# Mutations in a nanobody designed against an archaeal RelE/ParE family toxin

The target is an archaeal type II toxin-antitoxin system toxin of the RelE/ParE family.

Target sequence: MNKPCEVQFVNEKVQKTYEELEEKPLKDQLEKALGDIEENPFCGIQIPKRLIPKDYIKKHGISNVWKYNLPGAWRLIYSIRGGEAIIITIILDWMDHKTYEKKFKY

Starting nanobody, numbered sequentially along the chain: QVQLVESGGGLVRPGGSLRLSCAASGSIFRFFSNGWYRQAPGKQRELVARISNFGKIYYADSVKGRFTISRDNAKNAVYLQMNSLKPEDTAVYYCNADRLYVDGDSYWGQGTQVTVSS

A model of the two together, with the target as the first chain:
């Protein structure tokens, strides 16, 4: 049996923010990204552990962080959690370039 | 805090149909992924069908084309339509809801027995 591969949001706040987003360019871009990630969780770029804030990892209890590049230098940030039965891609946040560089200490 | 209640199990002849229902408490189920699992005596629990919070659907190979999972957000309910039932489908069927955010935020119903027998 092939493992299912799903996208889930890290918490209710992030999911509600996505669902209530009305800005069409960003919403459409995020919708495409979520679809791509659901089809292939590895379609993004893994962020090296040394660049990920420890607090960010601790806050969500995750071991890896990936980025999916969006138009306009935005980034969708996610994590991959594998298991015996299912692969889950956890959507953490999305942000513009400036915010991304600040959080990931470039 | 989420309670899941399954119904619709029973005894049915081979080739018959059953529809399982799973009612969830509250109106927060749209933040969950939902699944149906089954466990036959002496076997490990196995995934039967799953529907993501985005509506993507997965079926185990053994049930593809015979079983259909669906979800009604307005009624806080998840369903499993089981057609062309076989003796091999005999098991306790469990409804599951997984919240996206928190380890241990996985909820299970009590199970409903499905028996396919002549």
């Amino acid at each position: 049996m092939n493992k299912p591969c799903e996208v889930q949001f890290v918490n209710e706040k992030v999911q509600k923010t996505y669902e209530e987003l009305e800005e069409k360019p960003l919403k459409d871009q995020l919708e495409k990204a979520l679809g791509d990630i659901e089809e292939n969780p590895f379609c993004g770029i893994q962020i090296p552990k040394r660049l990920i804030p420890k607090d960010y990892i601790k806050k969500h209890g995750i071991s890896n962080v990936w980025k999916y590049n969006l138009p306009g230098a935005w980034r969708l940030i996610y994590s991959i959690r594998g298991g015996e039965a299912i692969i889950i891609t956890i959507i953490l946040d999305w942000m513009d370039h400036k915010t991304y560089e600040k959080k990931f200490k470039y | 805090q989420v309670q899941l209640v399954e119904s619709g199990g029973g005894l049915v002849r081979p080739g018959g149909s059953l529809r399982l229902s799973c009612a969830a408490s509250g109106s927060i189920f749209r933040f969950f992924s939902n699944g149906w699992y089954r466990q036959a005596p002496g076997k490990q629990r196995e995934l039967v069908a799953r529907i993501s919070n985005f509506g993507k659907i997965y079926y185990a190979d053994s049930v593809k084309g015979r079983f259909t999972i669906s979800r009604d957000n307005a009624k806080n309910a998840v369903y499993l339509q089981m057609n062309s039932l076989k003796p091999e489908d005999t098991a306790v069927y469990y409804c599951n809801a997984d919240r996206l955010y928190v380890d241990g935020d996985s909820y299970w119903g009590q199970g409903t027995q499905v028996t396919v027998s002549s």

All structures and binding outcomes below are computed predictions, and none has been measured.

(1) The first candidate is R50->Y, in CDR2 of the starting binder. The arginine forms a salt bridge with target strand residue E6 and also touches target I86. The variant is predicted to reduce affinity. It yields no reliable pose, plausibly because a neutral ring cannot replace the charge pairing, and the starting design remains the running best.

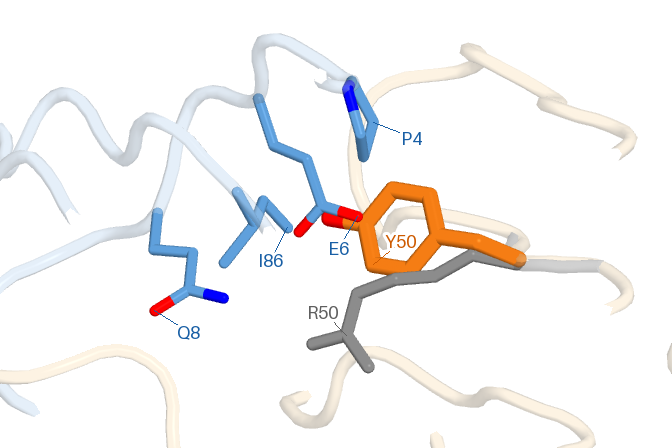
R50->Y is laid onto the earlier pose near target P4, E6, Q8 and I86, with the old side chain gray, the new one orange and target residues blue. The close-ups each come from a single predicted structure, whose polar contacts are dashed; a bond that most other predictions lack is treated as absent in the text.

(2) V102->I changes a CDR3 valine that has no consistent contact with the target. The model says this strengthens the interface, and the candidate becomes the running best. The pose shifts: I102 lies against target Q8, V10 and I90, and both it and binder L100 form backbone-to-backbone hydrogen bonds with target F9. Binder S52 gains a hydrogen bond to target E38, binder F31 moves from target E12 and Q15 to E19, and binder R30 loses its salt bridge to target E19. The larger side chain probably fills a nonpolar patch and helps seat CDR3 along the strand's edge.

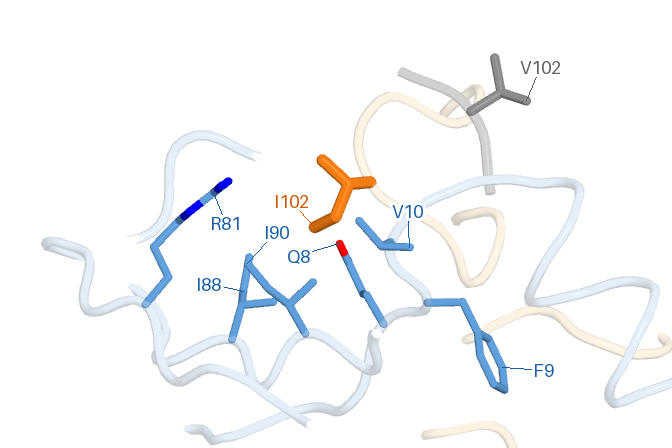
V102->I is shown near target Q8, F9, V10 and I90, with the old binder laid onto the new pose.

(3) R50->T replaces the binder arginine, still paired with target E6, with a small polar residue. The predicted result is a setback, and the mutation is dropped. The complex cannot be placed with confidence. Since a large and a small neutral residue both fare worse, the lost charge seems to matter more than bulk alone.

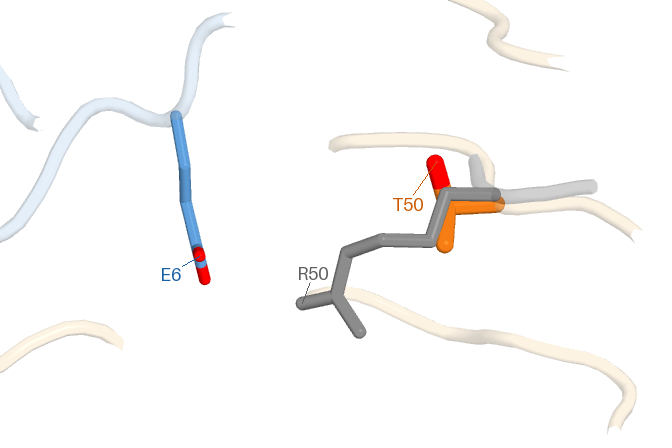
R50->T is shown with target E6.

(4) Y101->M alters a CDR3 tyrosine that rests against target F9, N11, E12 and Q15, where the strand leads into a helix. The mutation is expected to lower affinity and is not kept. Methionine reaches only target N11 and E12, while binder I102 trades target Q8 for R81. A flexible chain probably covers this surface less well than the tyrosine ring.

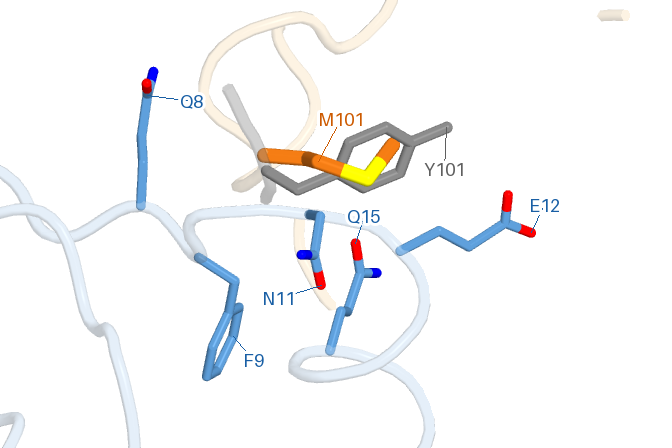
Y101->M is shown among target Q8, F9, N11, E12 and Q15.

(5) F31->L/K56->G/I57->L/L100->P spans all three CDRs. Binder F31 touches target E19, K56 lies against target E38 and hydrogen-bonds to its backbone, I57 has no lasting contact, and L100 touches and pairs backbones with target F9. There is reason to expect binding that is about as strong as before, so the running best stands. L31 adds target Y18, P100 keeps the F9 bond and adds target Q15, G56 only grazes target E38, and L57 stays unengaged. Gains may offset losses, but the individual effects cannot be separated.

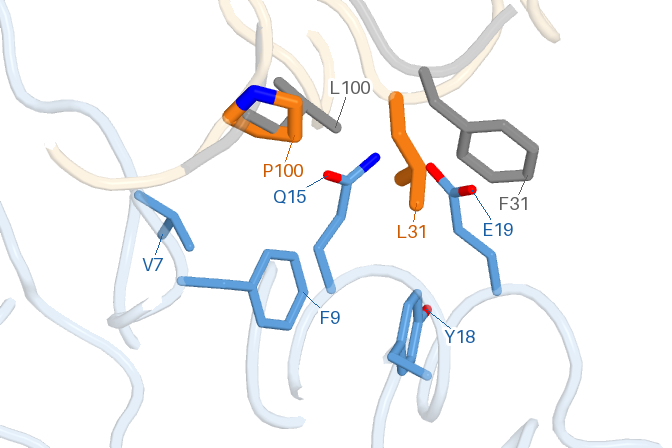
L100->P and F31->L are shown with target F9, Q15, Y18 and E19.

(6) R50->S/Y58->A/L100->I/Y101->W changes the binder residues that meet, respectively, target E6, P4, F9 and the surface formed by F9, N11, E12 and Q15. The variant is predicted to reduce affinity sharply and is discarded. No dependable pose emerges. Losing the salt bridge may contribute, though no single mutation can be blamed.

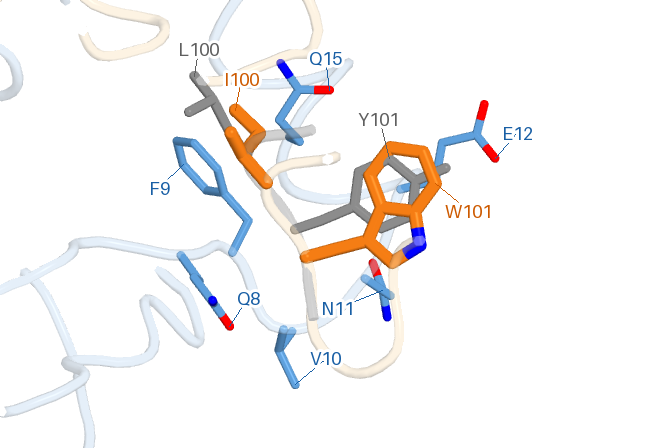
Y101->W and L100->I are shown beside target Q8 through E12 and Q15.

(7) F31->Y adds a hydroxyl to the CDR1 ring that touches target E19. The model says the interface is about as strong as before, and the running best is unchanged. Y31 contacts target Y18 and E19, hydrogen-bonds to target K27, and bonds through its backbone to target Q15, as binder L100 now also does. These additions bring no clear benefit, perhaps because the new bonds merely replace bonds to water.

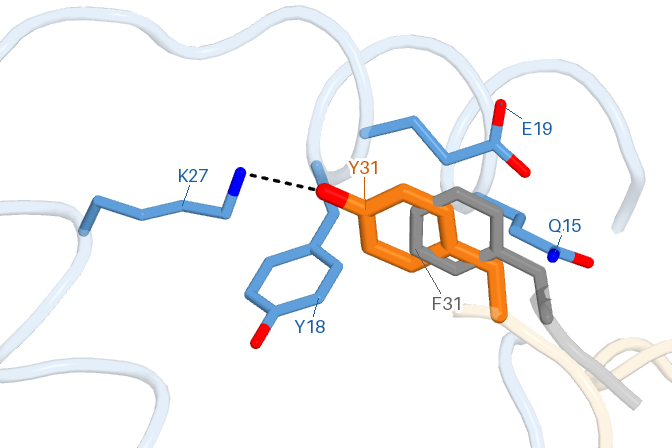
F31->Y is shown with target Q15, Y18, E19 and K27.

(8) F54->M/K56->A/Y58->L/Y101->S replaces three binder aromatics and a lysine. F54 sits against target V7, L34 and E38, K56 bonds to the target E38 backbone, Y58 touches target P4, and Y101 covers target F9, N11, E12 and Q15. The prediction is a large setback, and the set is rejected. The binder has no trustworthy placement, likely because so much contact surface is removed at once.

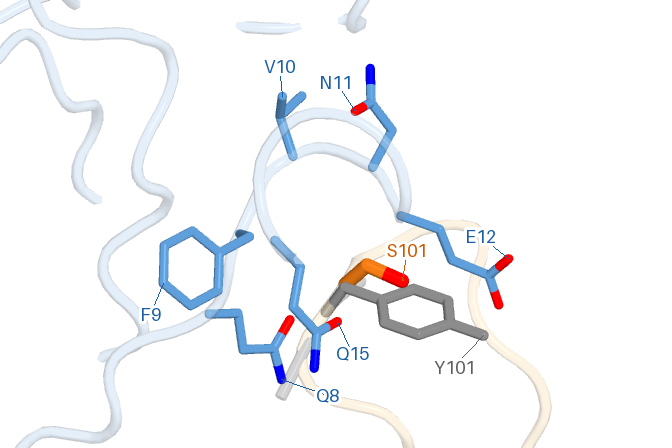
Y101->S is shown beside target Q8 through E12 and Q15.

(9) K56->N shortens the CDR2 side chain that touches target E38 and bonds to its backbone. The mutation is expected to raise affinity and enters the running best. N56 still touches target E38 but now hydrogen-bonds to the backbone of target C5. Binder framework residue L47 gains target P4, and binder Y58 gains target N2. The compact amide may draw CDR2 toward the target's N-terminus, and a positive charge appears unnecessary here.

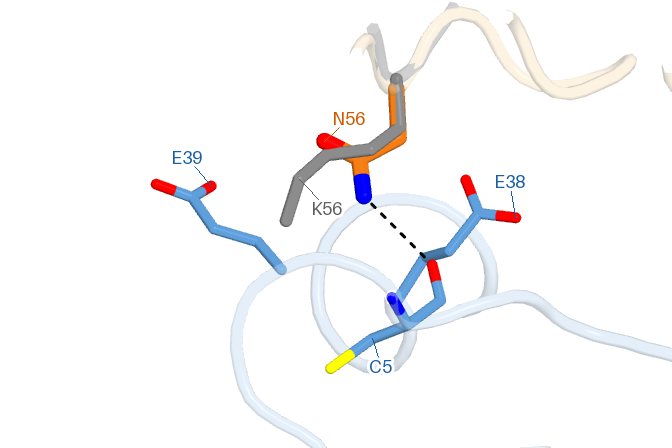
K56->N is shown with target C5, E38 and E39.

(10) S52->G removes a CDR2 side chain that touches target E6 and hydrogen-bonds to target E38. There is reason to expect stronger binding, and the glycine is carried forward. G52 itself scarcely meets either glutamate, but the backbones of binder F54, G55 and N56 all gain hydrogen bonds to target E38. Removing the serine apparently lets the loop cradle this glutamate with its main chain.

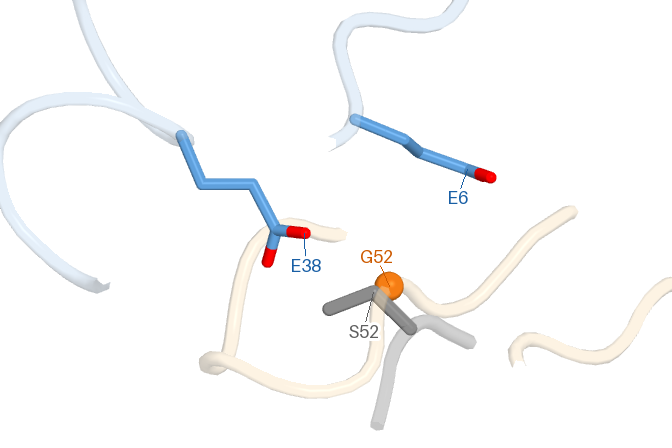
S52->G is shown with target E6 and E38.

(11) L100->P is now tested alone, at a CDR3 position whose backbone pairs with target F9. The variant is predicted to be roughly neutral for affinity and is not adopted. The backbone bond persists, and binder P100 and Y101 both gain contact with target Q15. Proline has no amide hydrogen, so the bond presumably uses the residue's carbonyl, which would explain why the leucine is dispensable.

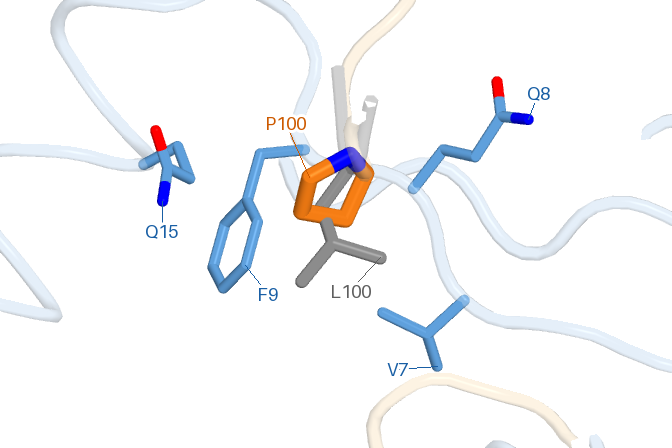
L100->P is shown with target V7, Q8, F9 and Q15.

(12) Y58->I replaces the CDR2 ring that lies along target N2, K3 and P4. The model says this greatly weakens the interface, so the tyrosine stays. I58 touches only target P4, binder L47 and R50 lose that proline, and binder S33 loses a hydrogen bond to target E6. New contacts from binder F31 and Y101 to target Q15, and from binder L100 to target F9, do not compensate. The broad ring probably holds the target's N-terminal loop in a way a branched aliphatic chain cannot.

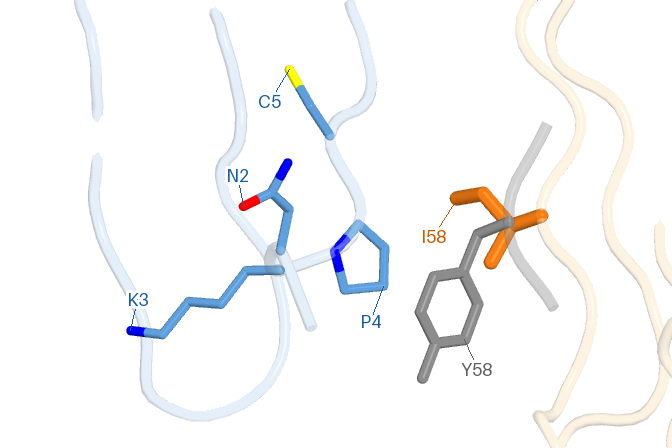
Y58->I is shown with target N2, K3, P4 and C5.

(13) N53->A trims a CDR2 residue that only brushes target E38. The predicted result is an improvement, and the candidate becomes the running best. Alanine makes equally little contact, so the contacts do not explain the gain.

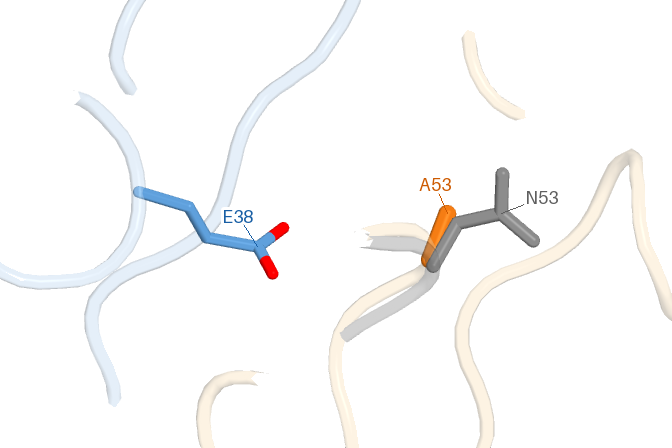
N53->A is shown with target E38.

(14) F31->L/I51->M/L100->T/D103->G again spans all three CDRs. Binder F31 touches target E19, I51 grazes target E6, L100 pairs backbones with target F9, and D103 has no stable partner. The combination is expected to raise affinity, and all four mutations are kept. L31 spreads over target Q15, Y18 and E19, and the backbone of binder A53 gains a hydrogen bond to target E38. M51, T100 and G103 make the same contacts as their predecessors, or lack them likewise. A closer fit to the helix or one less negative charge near an acidic surface could help, but neither effect is isolated.

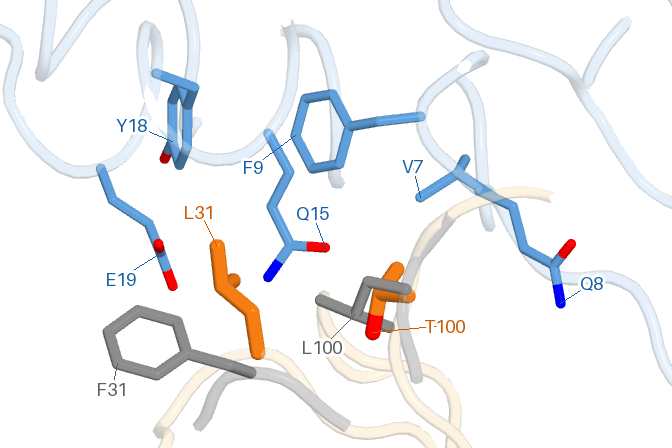
F31->L and L100->T are shown with target F9, Q15, Y18 and E19.

(15) S33->D puts a carboxylate in place of a CDR1 serine that now only skims target E6. There is reason to expect much weaker binding, and the mutation is rejected. No credible pose is found, plausibly because the aspartate repels target E6 and disturbs its pairing with binder R50.

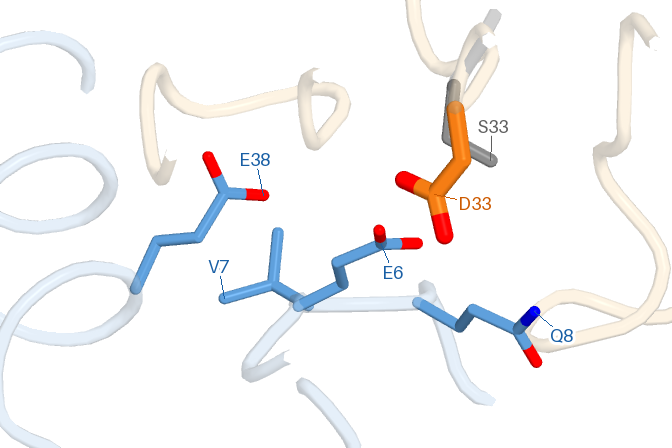
S33->D is laid onto the earlier pose near target E6, V7, Q8 and E38.

(16) R50->S, now made alone, removes the binder arginine that touches target P4 and forms the salt bridge with target E6. The variant is predicted to reduce affinity, and the running best is retained. S50 touches target K3 instead, binder S33 and N96 hydrogen-bond to that lysine, and binder Y37 bonds to the backbone of target M1. Meanwhile binder L47, N56 and Y58 lose their links to target P4, C5 and N2, respectively. The rearranged N-terminal contacts apparently cannot make up for the salt bridge.

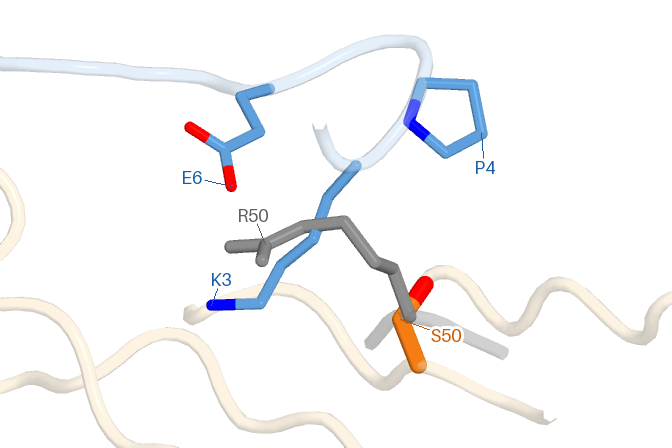
R50->S is shown with target K3, P4 and E6.

The best design overall is candidate 14, which carries F31->L/I51->M/S52->G/N53->A/K56->N/L100->T/V102->I/D103->G. Its interface is modelled with confidence, and it is predicted to bind far better than the starting nanobody.

Final sequence: QVQLVESGGGLVRPGGSLRLSCAASGSIFRLFSNGWYRQAPGKQRELVARMGAFGNIYYADSVKGRFTISRDNAKNAVYLQMNSLKPEDTAVYYCNADRTYIGGDSYWGQGTQVTVSS

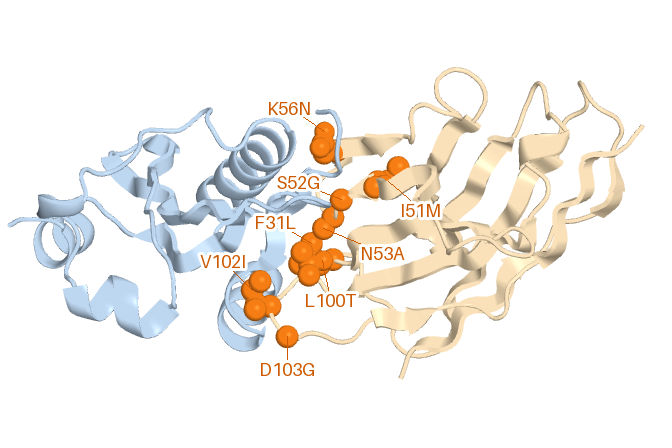
The final complex is shown with the target pale blue, the binder pale orange and the side chains that differ from the start as orange spheres.

The predictions favor a binder that grips the target's N-terminal loop, first strand and flanking helices. In CDR3, they favor backbone pairing with target F9 at positions 100 and 102, isoleucine at 102 against target V10 and I90, and tyrosine at 101 over target F9, N11 and E12. In CDR2, they favor arginine at 50 opposite target E6, tyrosine at 58 along target N2 to P4, and asparagine at 56 bonding to the target C5 backbone. Small residues are preferred at binder 52 and 53, in a loop whose backbone surrounds target E38. Binder F54 lies against target V7, F9, Y18 and L34, although its value is never tested alone. Binder position 31 appears to accept leucine or an aromatic ring, and position 100 leucine, proline or threonine. The predictions argue against a neutral residue at binder 50, an acidic one at 33, and aliphatic replacements for the tyrosines at 58 and 101.